Client: Which surface of the target, single-stranded DNA-binding protein, does this 70-residue minibinder cover?

Target: MNETLVTVVGNVATQPDFRRTANGSAVAHFRLAATARRWDRGREEWADAHTSFYSVWAWRTLASNVVASVTIGEPLIVRGRLRITSQERDGKRWTSADIDALSLGHDLARGTSAFRRVSQARPLAVEPVRMAGAAARAAAPEPTAADLATR

Starting binder: GILEAFKRVEARLKELGAKEPLQPMQLAIKKQKEYGDASNPLAIAIAFIKQEYPDNEELQEIAKILESLQ

Here is the predicted structure of the unmutated complex.
């Protein structure tokens, strides 16, 4: 697998948008602003130098937890798979950076967060369906936002 | 003042349908009112306008106005 795994630190730049697909899968989307900073000698403080924007996609349980926990402006650490795509639409070249989030959380270097454990129903007798080998389990793809929007 | 300028920009962003920069701009208004410091959401709104709407002259002028308020 030639996945690009990244960890991005930034601020939530749009309120998470939540929807369910036709088959009931939850998906959430928000923009994340990652601002590179440099030391300002004159003011003896860090100053903003450059902002990069990502689209962050979360699905299933993570999507539900995002909308319950994350709002615009909040500092986050996001870990996931980076996709860079370029398209042309209406004569404009468009480049997007998308992160399919595997996990994320509040950046406690920049504030506090209130943790709440998600309640779980105890399964009576549930046997998970397992594929042979670790490669089969690791290769299970997560849907992209485009896939979810069309479904 | 600064709050009135921010509110005029908010109204212009709504009028122009610029949904993504509108949200950090609304946060900037809230932070300016509550703390007198909107520097982070303001910078985000400016970057959104410059990067997502490079060919929209009205929005680029708005970005210049916001930059002058930093």
């Amino acid at each position: 697998m030639n996945e690009t795994l990244v960890t991005v630190v930034g601020n939530v730049a749009t309120q998470p948008d939540f929807r369910r697909t036709a088959n009931g899968s939850a998906v959430a989307h928000f923009r994340l602003a990652a601002t590179a900073r440099r030391w300002d000698r004159g003011r003896e403080e860090w100053a903003d130098a450059h902002t990069s924007f990502y689209s962050v996609w979360a699905w299933r349980t993570l999507a539900s937890n995002v909308v319950a926990s994350v709002t615009i402006g909040e500092p986050l650490i996001v870990r996931g798979r980076l996709r860079i795509t370029s398209q042309e639409r209406d004569g404009k070249r468009w480049t997007s950076a998308d992160i399919d989030a595997l996990s994320l959380g509040h950046d406690l270097a920049r504030g506090t967060s209130a943790f709440r454990r998600v309640s779980q129903a105890r399964p009576l007798a549930v046997e998970p369906v397992r594929m042979a080998g670790a490669a089969a389990r690791a290769a299970a793809p997560e849907p992209t936002a485009a896939d979810l929007a069309t479904r | 003042g600064i709050l009135e300028a921010f509110k005029r920009v908010e109204a212009r962003l709504k009028e122009l349908g610029a949904k993504e920069p509108l949200q950090p701009m609304q946060l900037a208004i809230k932070k300016q009112k509550e703390y007198g410091d909107a520097s982070n959401p303001l910078a985000i709104a400016i970057a959104f306008i410059k990067q997502e709407y490079p060919d929209n002259e009205e929005l680029q002028e708005i970005a210049k106005i916001l930059e002058s308020l930093q």

Consultant: It covers a patch of strands bearing the target's R31, A33, T51 and F53, along with loop residues A13, T14, Q15 and I72, mainly using its second and third helices. Every structure and binding verdict here is computed, not measured. Each trial is compared with the baseline, the best design so far.

Client: Is binding lower or higher after the binder substitution F48->M?

Consultant: Much higher, by prediction. On helix 3, F48 rests against the target's A13, T14, R31 and F53, whereas methionine keeps only F53. The lost contacts don't explain the gain, though a flexible chain may fit where a rigid ring is crowded. M48 enters the baseline.

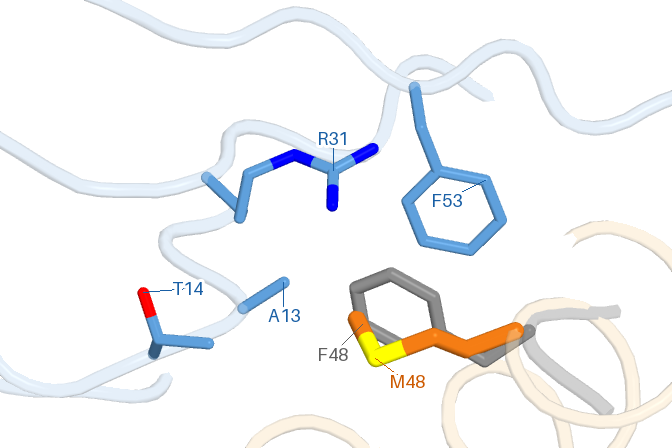
F48->M beside target A13, T14, R31 and F53, with the old side chain gray, the new one orange and target residues blue. Only one of the repeated predictions is pictured each time, with dashes for its possible hydrogen bonds; the text goes by what most predictions agree on, which may be fewer bonds.

Client: Might the E20->Q + E52->I variant be expected to bind more poorly?

Consultant: Yes, far poorer binding is expected. E20 on helix 2 and E52 on helix 3 both form salt bridges with the target's R31, and without them the binder has no reliable placement. Removing both negative charges is the likely cause, though their shares can't be separated.

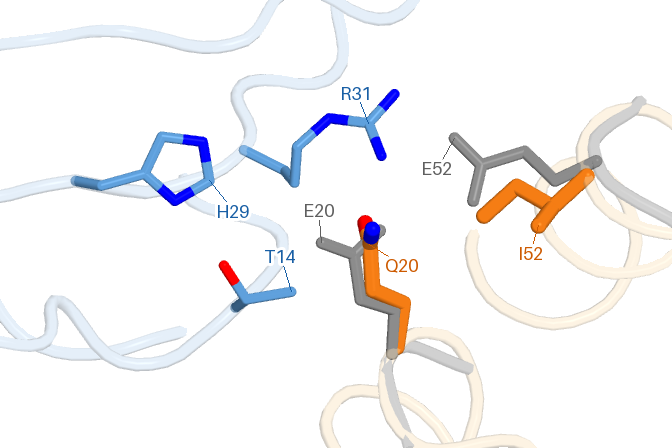
E20->Q + E52->I laid onto the earlier pose, near target T14, H29 and R31.

Client: What verdict would you give E52->D?

Consultant: Neutral; predicted binding is flat. The shorter acid still pairs with the target's R31, but the binder shifts and its E20 stops packing against that arginine. The baseline keeps E52.

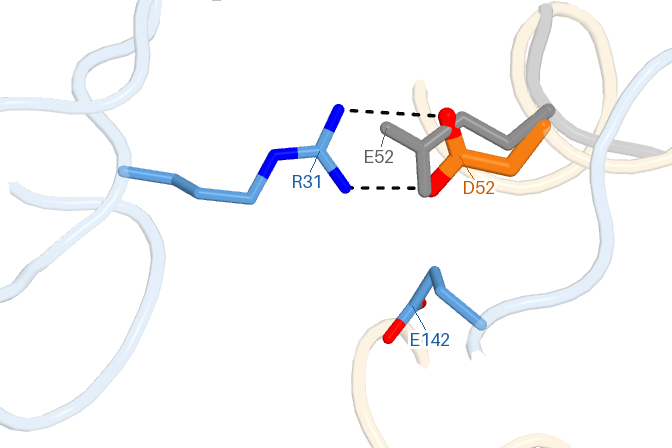
E52->D near target R31 and E142, with the old binder laid onto the new pose.

Client: Following Q23->R, how does the binder compare with the baseline?

Consultant: It is predicted to bind far worse. Q23 on helix 2 lies against the target's T14 and hydrogen-bonds to the backbone of Q15. With arginine, no dependable pose emerges. A longer, charged side chain may be unable to reproduce that close polar fit.

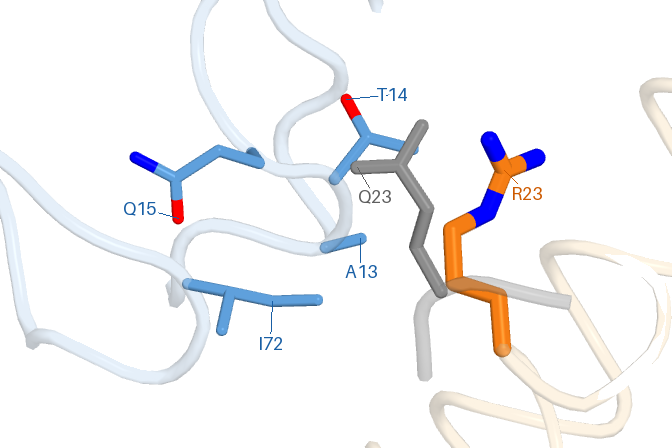
Q23->R beside target A13, T14, Q15 and I72.

Client: What consequence does K31->R + A43->R have?

Consultant: Modelled binding becomes stronger. Neither original residue has a steady contact. The binder's new R31, on helix 2, only grazes target G73, while R43 on helix 3 packs against target T35 and D48, hydrogen-bonding to the first and forming a salt bridge with the second. R43 looks the likelier contributor, but the trial doesn't isolate it. Both are carried forward.

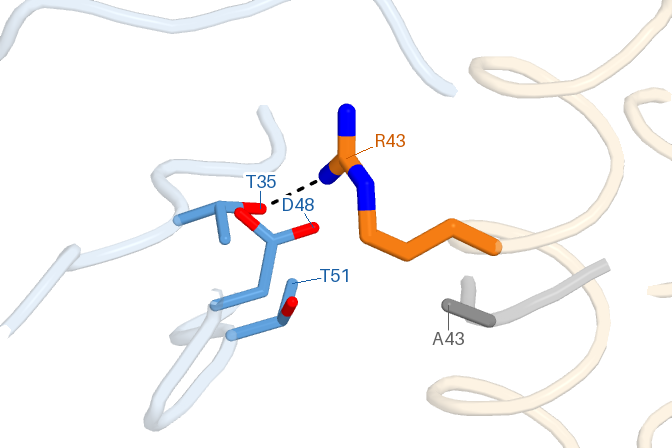
A43->R beside target T35, D48 and T51.

Client: Would you label Y35->F a gain, a loss or neutral?

Consultant: Neutral, as computed. Neither ring at this helix 2 position holds a contact with the target, so the hydroxyl seems to matter little. Y35 stays.

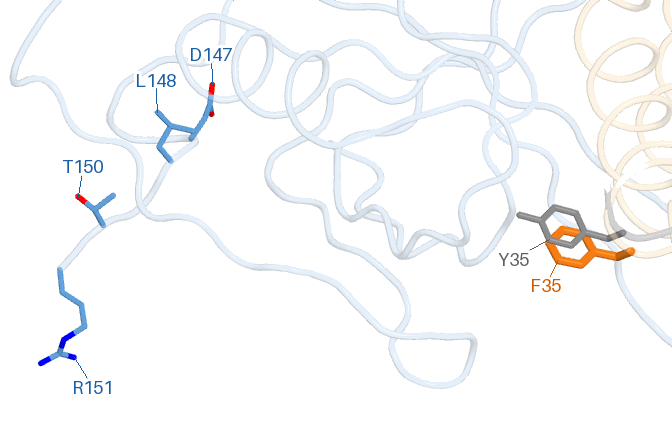
Y35->F with target D147, L148, T150 and R151.

Client: Is binding lower or higher after E20->R?

Consultant: Much lower, in the prediction. E20 packs against the target's T14 and R31 and pairs with the latter's charge. Arginine puts a positive charge beside that same R31, probably turning attraction into repulsion.

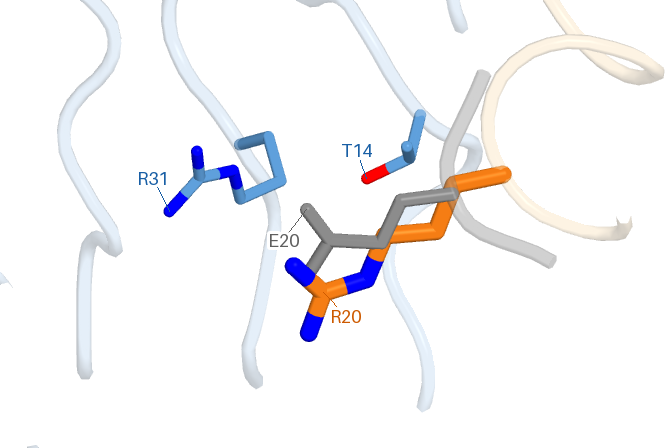
E20->R beside target T14 and R31.

Client: Might Q23->L + L27->F bind more poorly?

Consultant: Yes, much poorer binding is expected, and the binder's position becomes uncertain. Leucine's side chain cannot make Q23's hydrogen bond to the backbone of target Q15. A turn along helix 2, phenylalanine may be too bulky where L27 meets target I72. Either or both could be responsible.

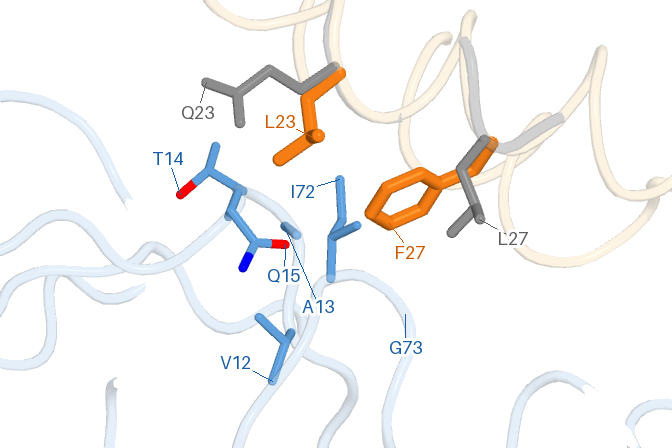
Q23->L + L27->F laid onto the earlier pose, near target T14, Q15 and I72.

Client: What is your verdict on L27->M + Y35->K?

Consultant: Unfavourable; predicted binding falls sharply. Methionine meets target I72 as leucine does, and binder position 35 has no steady contact before or after. The contacts don't explain this loss, and neither substitution can be blamed alone.

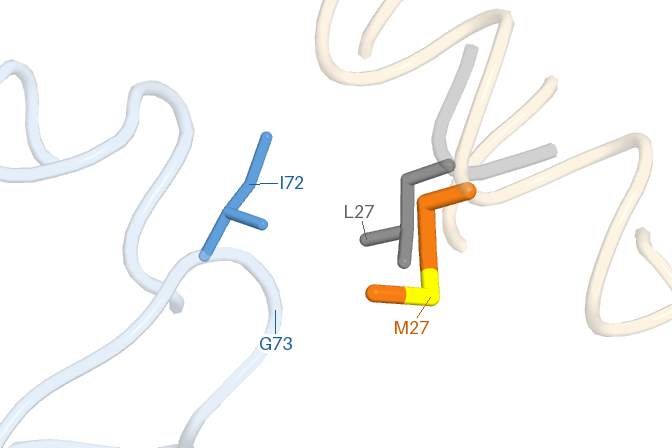
L27->M beside target I72 and G73.

Client: After N40->T, how does the binder compare with the baseline?

Consultant: It is expected to bind comparably. N40 on helix 3 brushes the target's N11, and threonine sits more fully against it, with no evident benefit. The baseline keeps N40.

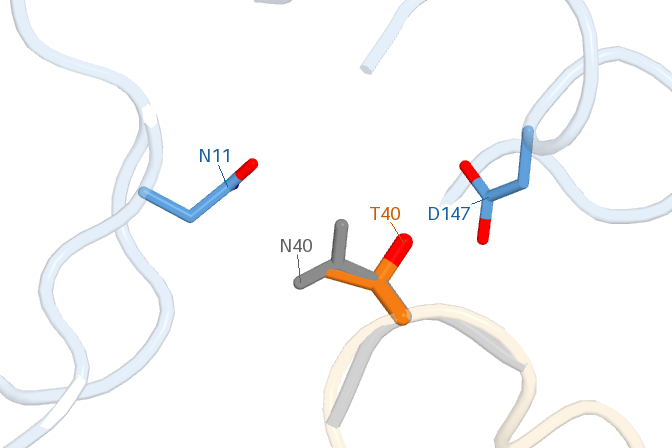
N40->T near target N11 and D147, with the old binder laid onto the new pose.

Client: What does L27->K + R31->T do to binding?

Consultant: Predicted binding becomes far weaker. Lysine still reaches target I72, but the binder's position 31 loses its light touch on G73, and E20 no longer packs against the target's R31. A charge beside hydrophobic I72 is a plausible cost, although the threonine may contribute too.

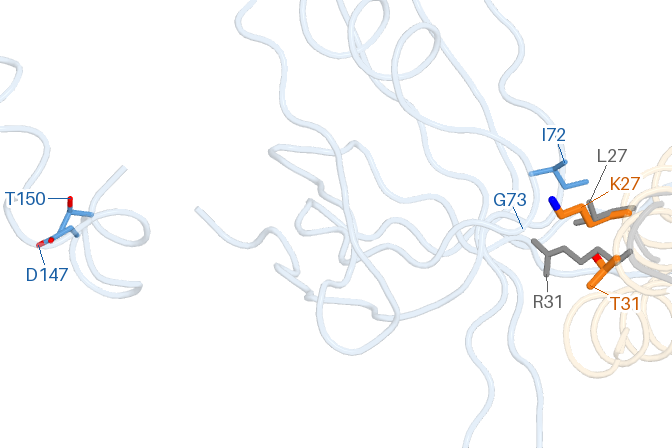
L27->K + R31->T with target I72, G73, D147 and T150.

Client: Gain, loss or neutral for E20->Q + R43->N?

Consultant: A large predicted loss. Q20 gives up the contacts with target T14 and R31. N43 hydrogen-bonds to target D48, but lacks arginine's salt bridge and its hold on T35, and the binder shifts. Removing two charge pairs at once probably accounts for the drop.

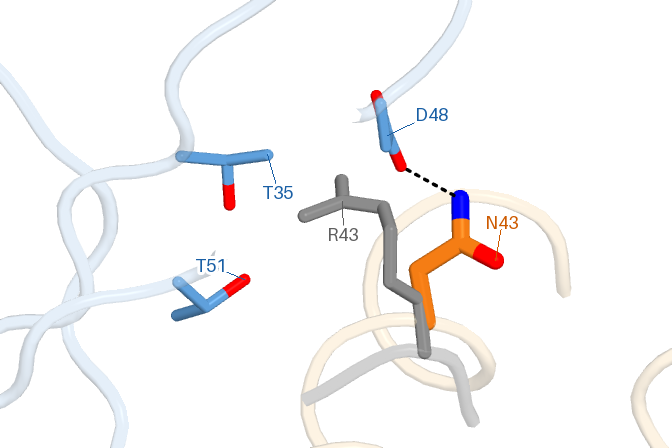
R43->N beside target T35, D48 and T51.

Client: Is binding lower or higher with P24->A?

Consultant: Neither; it is modelled as essentially the same. P24 on helix 2 skims the target's A13 and I72, and alanine skims only I72. Elsewhere, N40 gains a hydrogen bond to target N11 and M48 reaches target A13, without a net advantage. P24 stays.

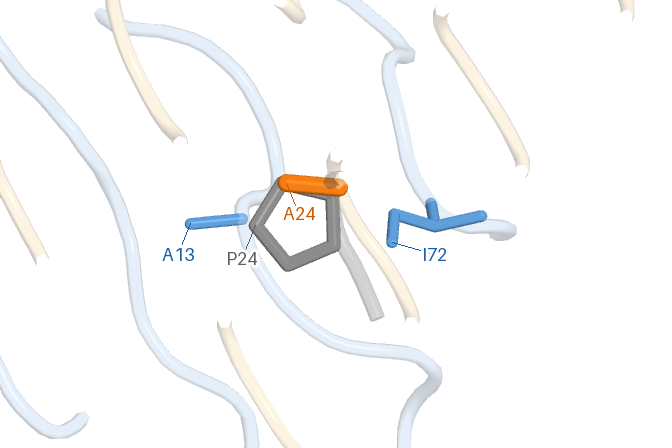
P24->A beside target A13 and I72.

Client: Would you expect A47->L to bind more poorly?

Consultant: Yes, poorer binding is expected. Both side chains sit on the target's T51 and F53, but with leucine the helix 3 neighbours lose packing, R43 against target D48 and I44 against target A13. The extra bulk may prop the helix away from the surface.

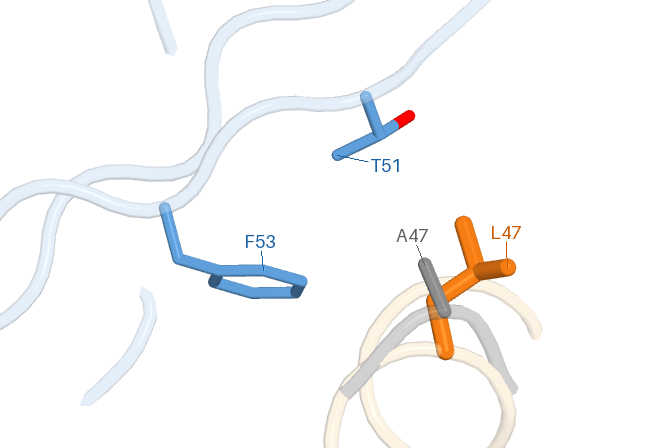
A47->L beside target T51 and F53.

Client: What verdict would you give E52->D on the present baseline?

Consultant: Favourable; predicted binding goes up. Aspartate keeps the salt bridge to the target's R31, and M48 now packs against that arginine while E20 ceases to. The same substitution is neutral before K31->R + A43->R, so its value appears to depend on the rest of the binder. Perhaps the shorter acid lets the target's arginine settle against methionine in this setting. D52 joins the baseline.

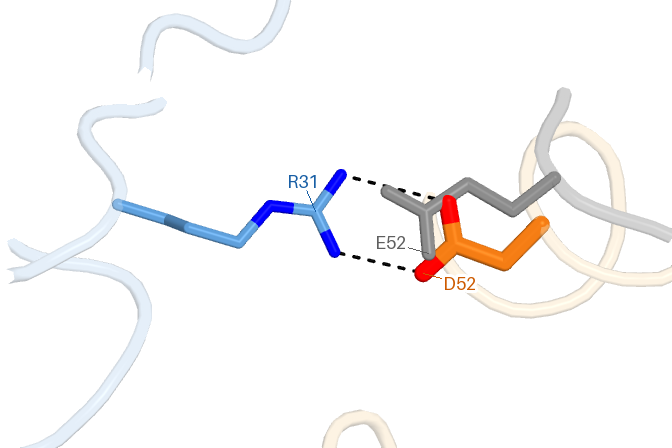
E52->D beside target R31.

Client: Following Q23->F, how does the binder compare?

Consultant: It is predicted to bind worse than the baseline. The ring lies against the target's T14, Q15 and I72, but the backbone hydrogen bond is gone and the binder's I44 loses target A13. Broader packing apparently fails to replace glutamine's polar fit.

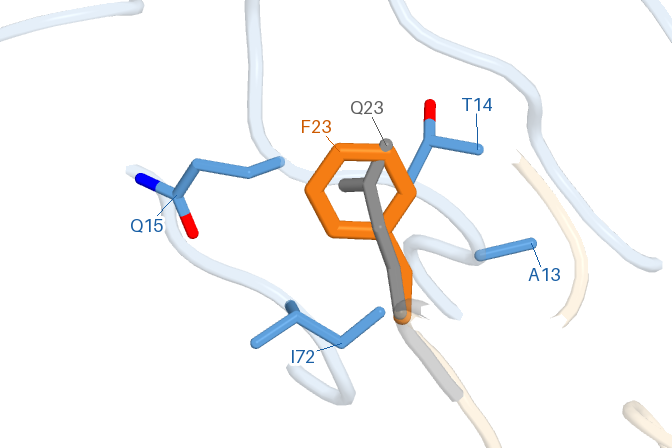
Q23->F beside target A13, T14, Q15 and I72.

Client: What consequence does I44->S have?

Consultant: Computed binding becomes much weaker. I44 on helix 3 nestles against the target's A13, A33 and F53. Serine hardly reaches them, and M48 loses its contact with target R31. A small polar residue likely leaves this hydrophobic patch underfilled.

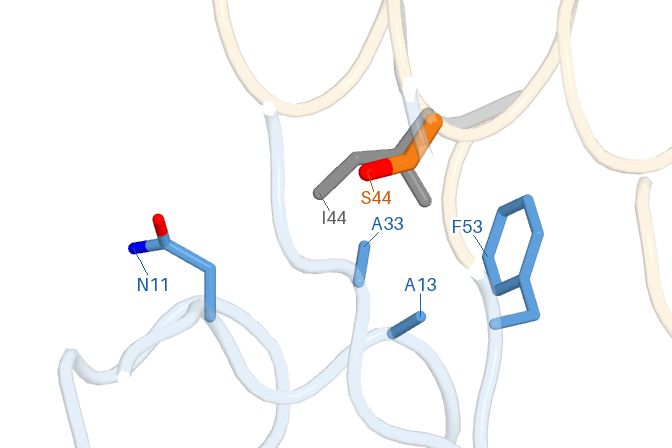
I44->S beside target N11, A13, A33 and F53.

Client: How would you label K19->L?

Consultant: Neutral, by prediction. This binder loop position has no lasting contact with the target as either lysine or leucine, which fits the unchanged result. K19 stays.

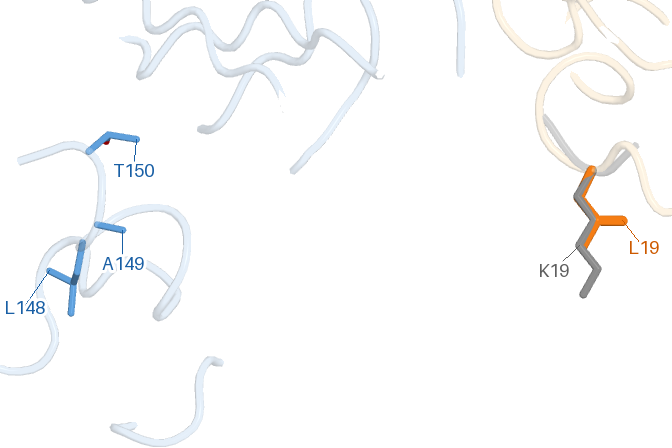
K19->L with target L148, A149 and T150.

Client: Is binding lower or higher after P24->V?

Consultant: Neither; the prediction is about the same. Valine, like proline, only grazes the target's A13 and I72. The binder's Q23, I44 and M48 lose packing against target T14, A13 and R31 respectively, so those particular contacts can evidently lapse without a clear penalty. The baseline keeps P24.

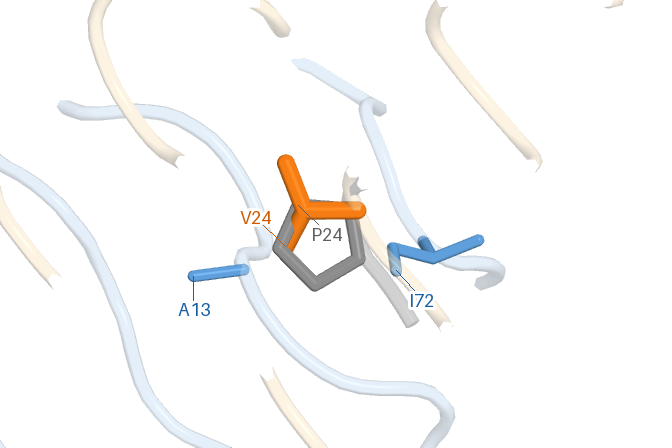
P24->V beside target A13 and I72.

Client: Which design is best overall?

Consultant: The one carrying K31->R + A43->R + F48->M + E52->D. It is predicted to bind far better than the start, and its interface is modelled with confidence.

Final binder: GILEAFKRVEARLKELGAKEPLQPMQLAIKRQKEYGDASNPLRIAIAMIKQDYPDNEELQEIAKILESLQ

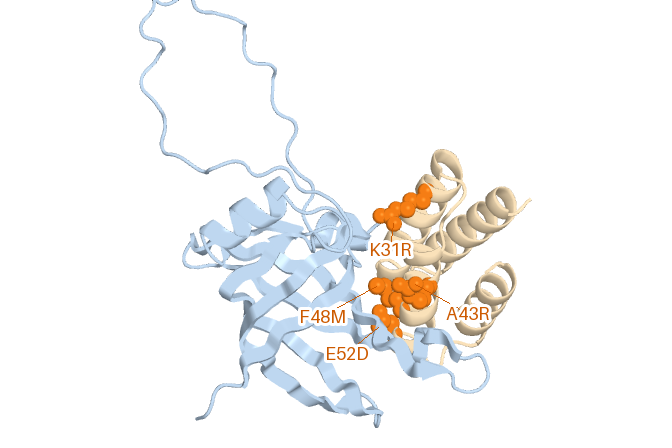
The final complex, with the target pale blue, the binder pale orange and side chains that differ from the start as orange spheres.

Client: So what does this target want from a binder?

Consultant: The predictions favour a closely fitted hydrophobic centre on helix 3, around the target's F53: a substantial nonpolar side chain at binder position 44, a small one at 47, and flexible methionine over phenylalanine at 48. On helix 2, L27 covers target I72. Every variant replacing it fares badly, though each carries a second substitution.

Around that centre, they favour matched polar groups: acids at binder positions 20 and 52 for the target's R31, with aspartate preferred at 52 in the final setting, glutamine at 23 for the backbone of target Q15, and probably arginine at 43 for target T35 and D48. The binder's Q51 also hydrogen-bonds to the backbone of target T51, and its D55 pairs with target K92, but neither is tested.

They argue against a positive charge at binder position 20, removing both acids, replacing Q23 with arginine or a hydrophobic residue, adding bulk at 47, or making 44 small and polar. The single substitutions tried at 19, 24, 35 and 40, where the starting residues make little or no contact, leave predicted binding about the same.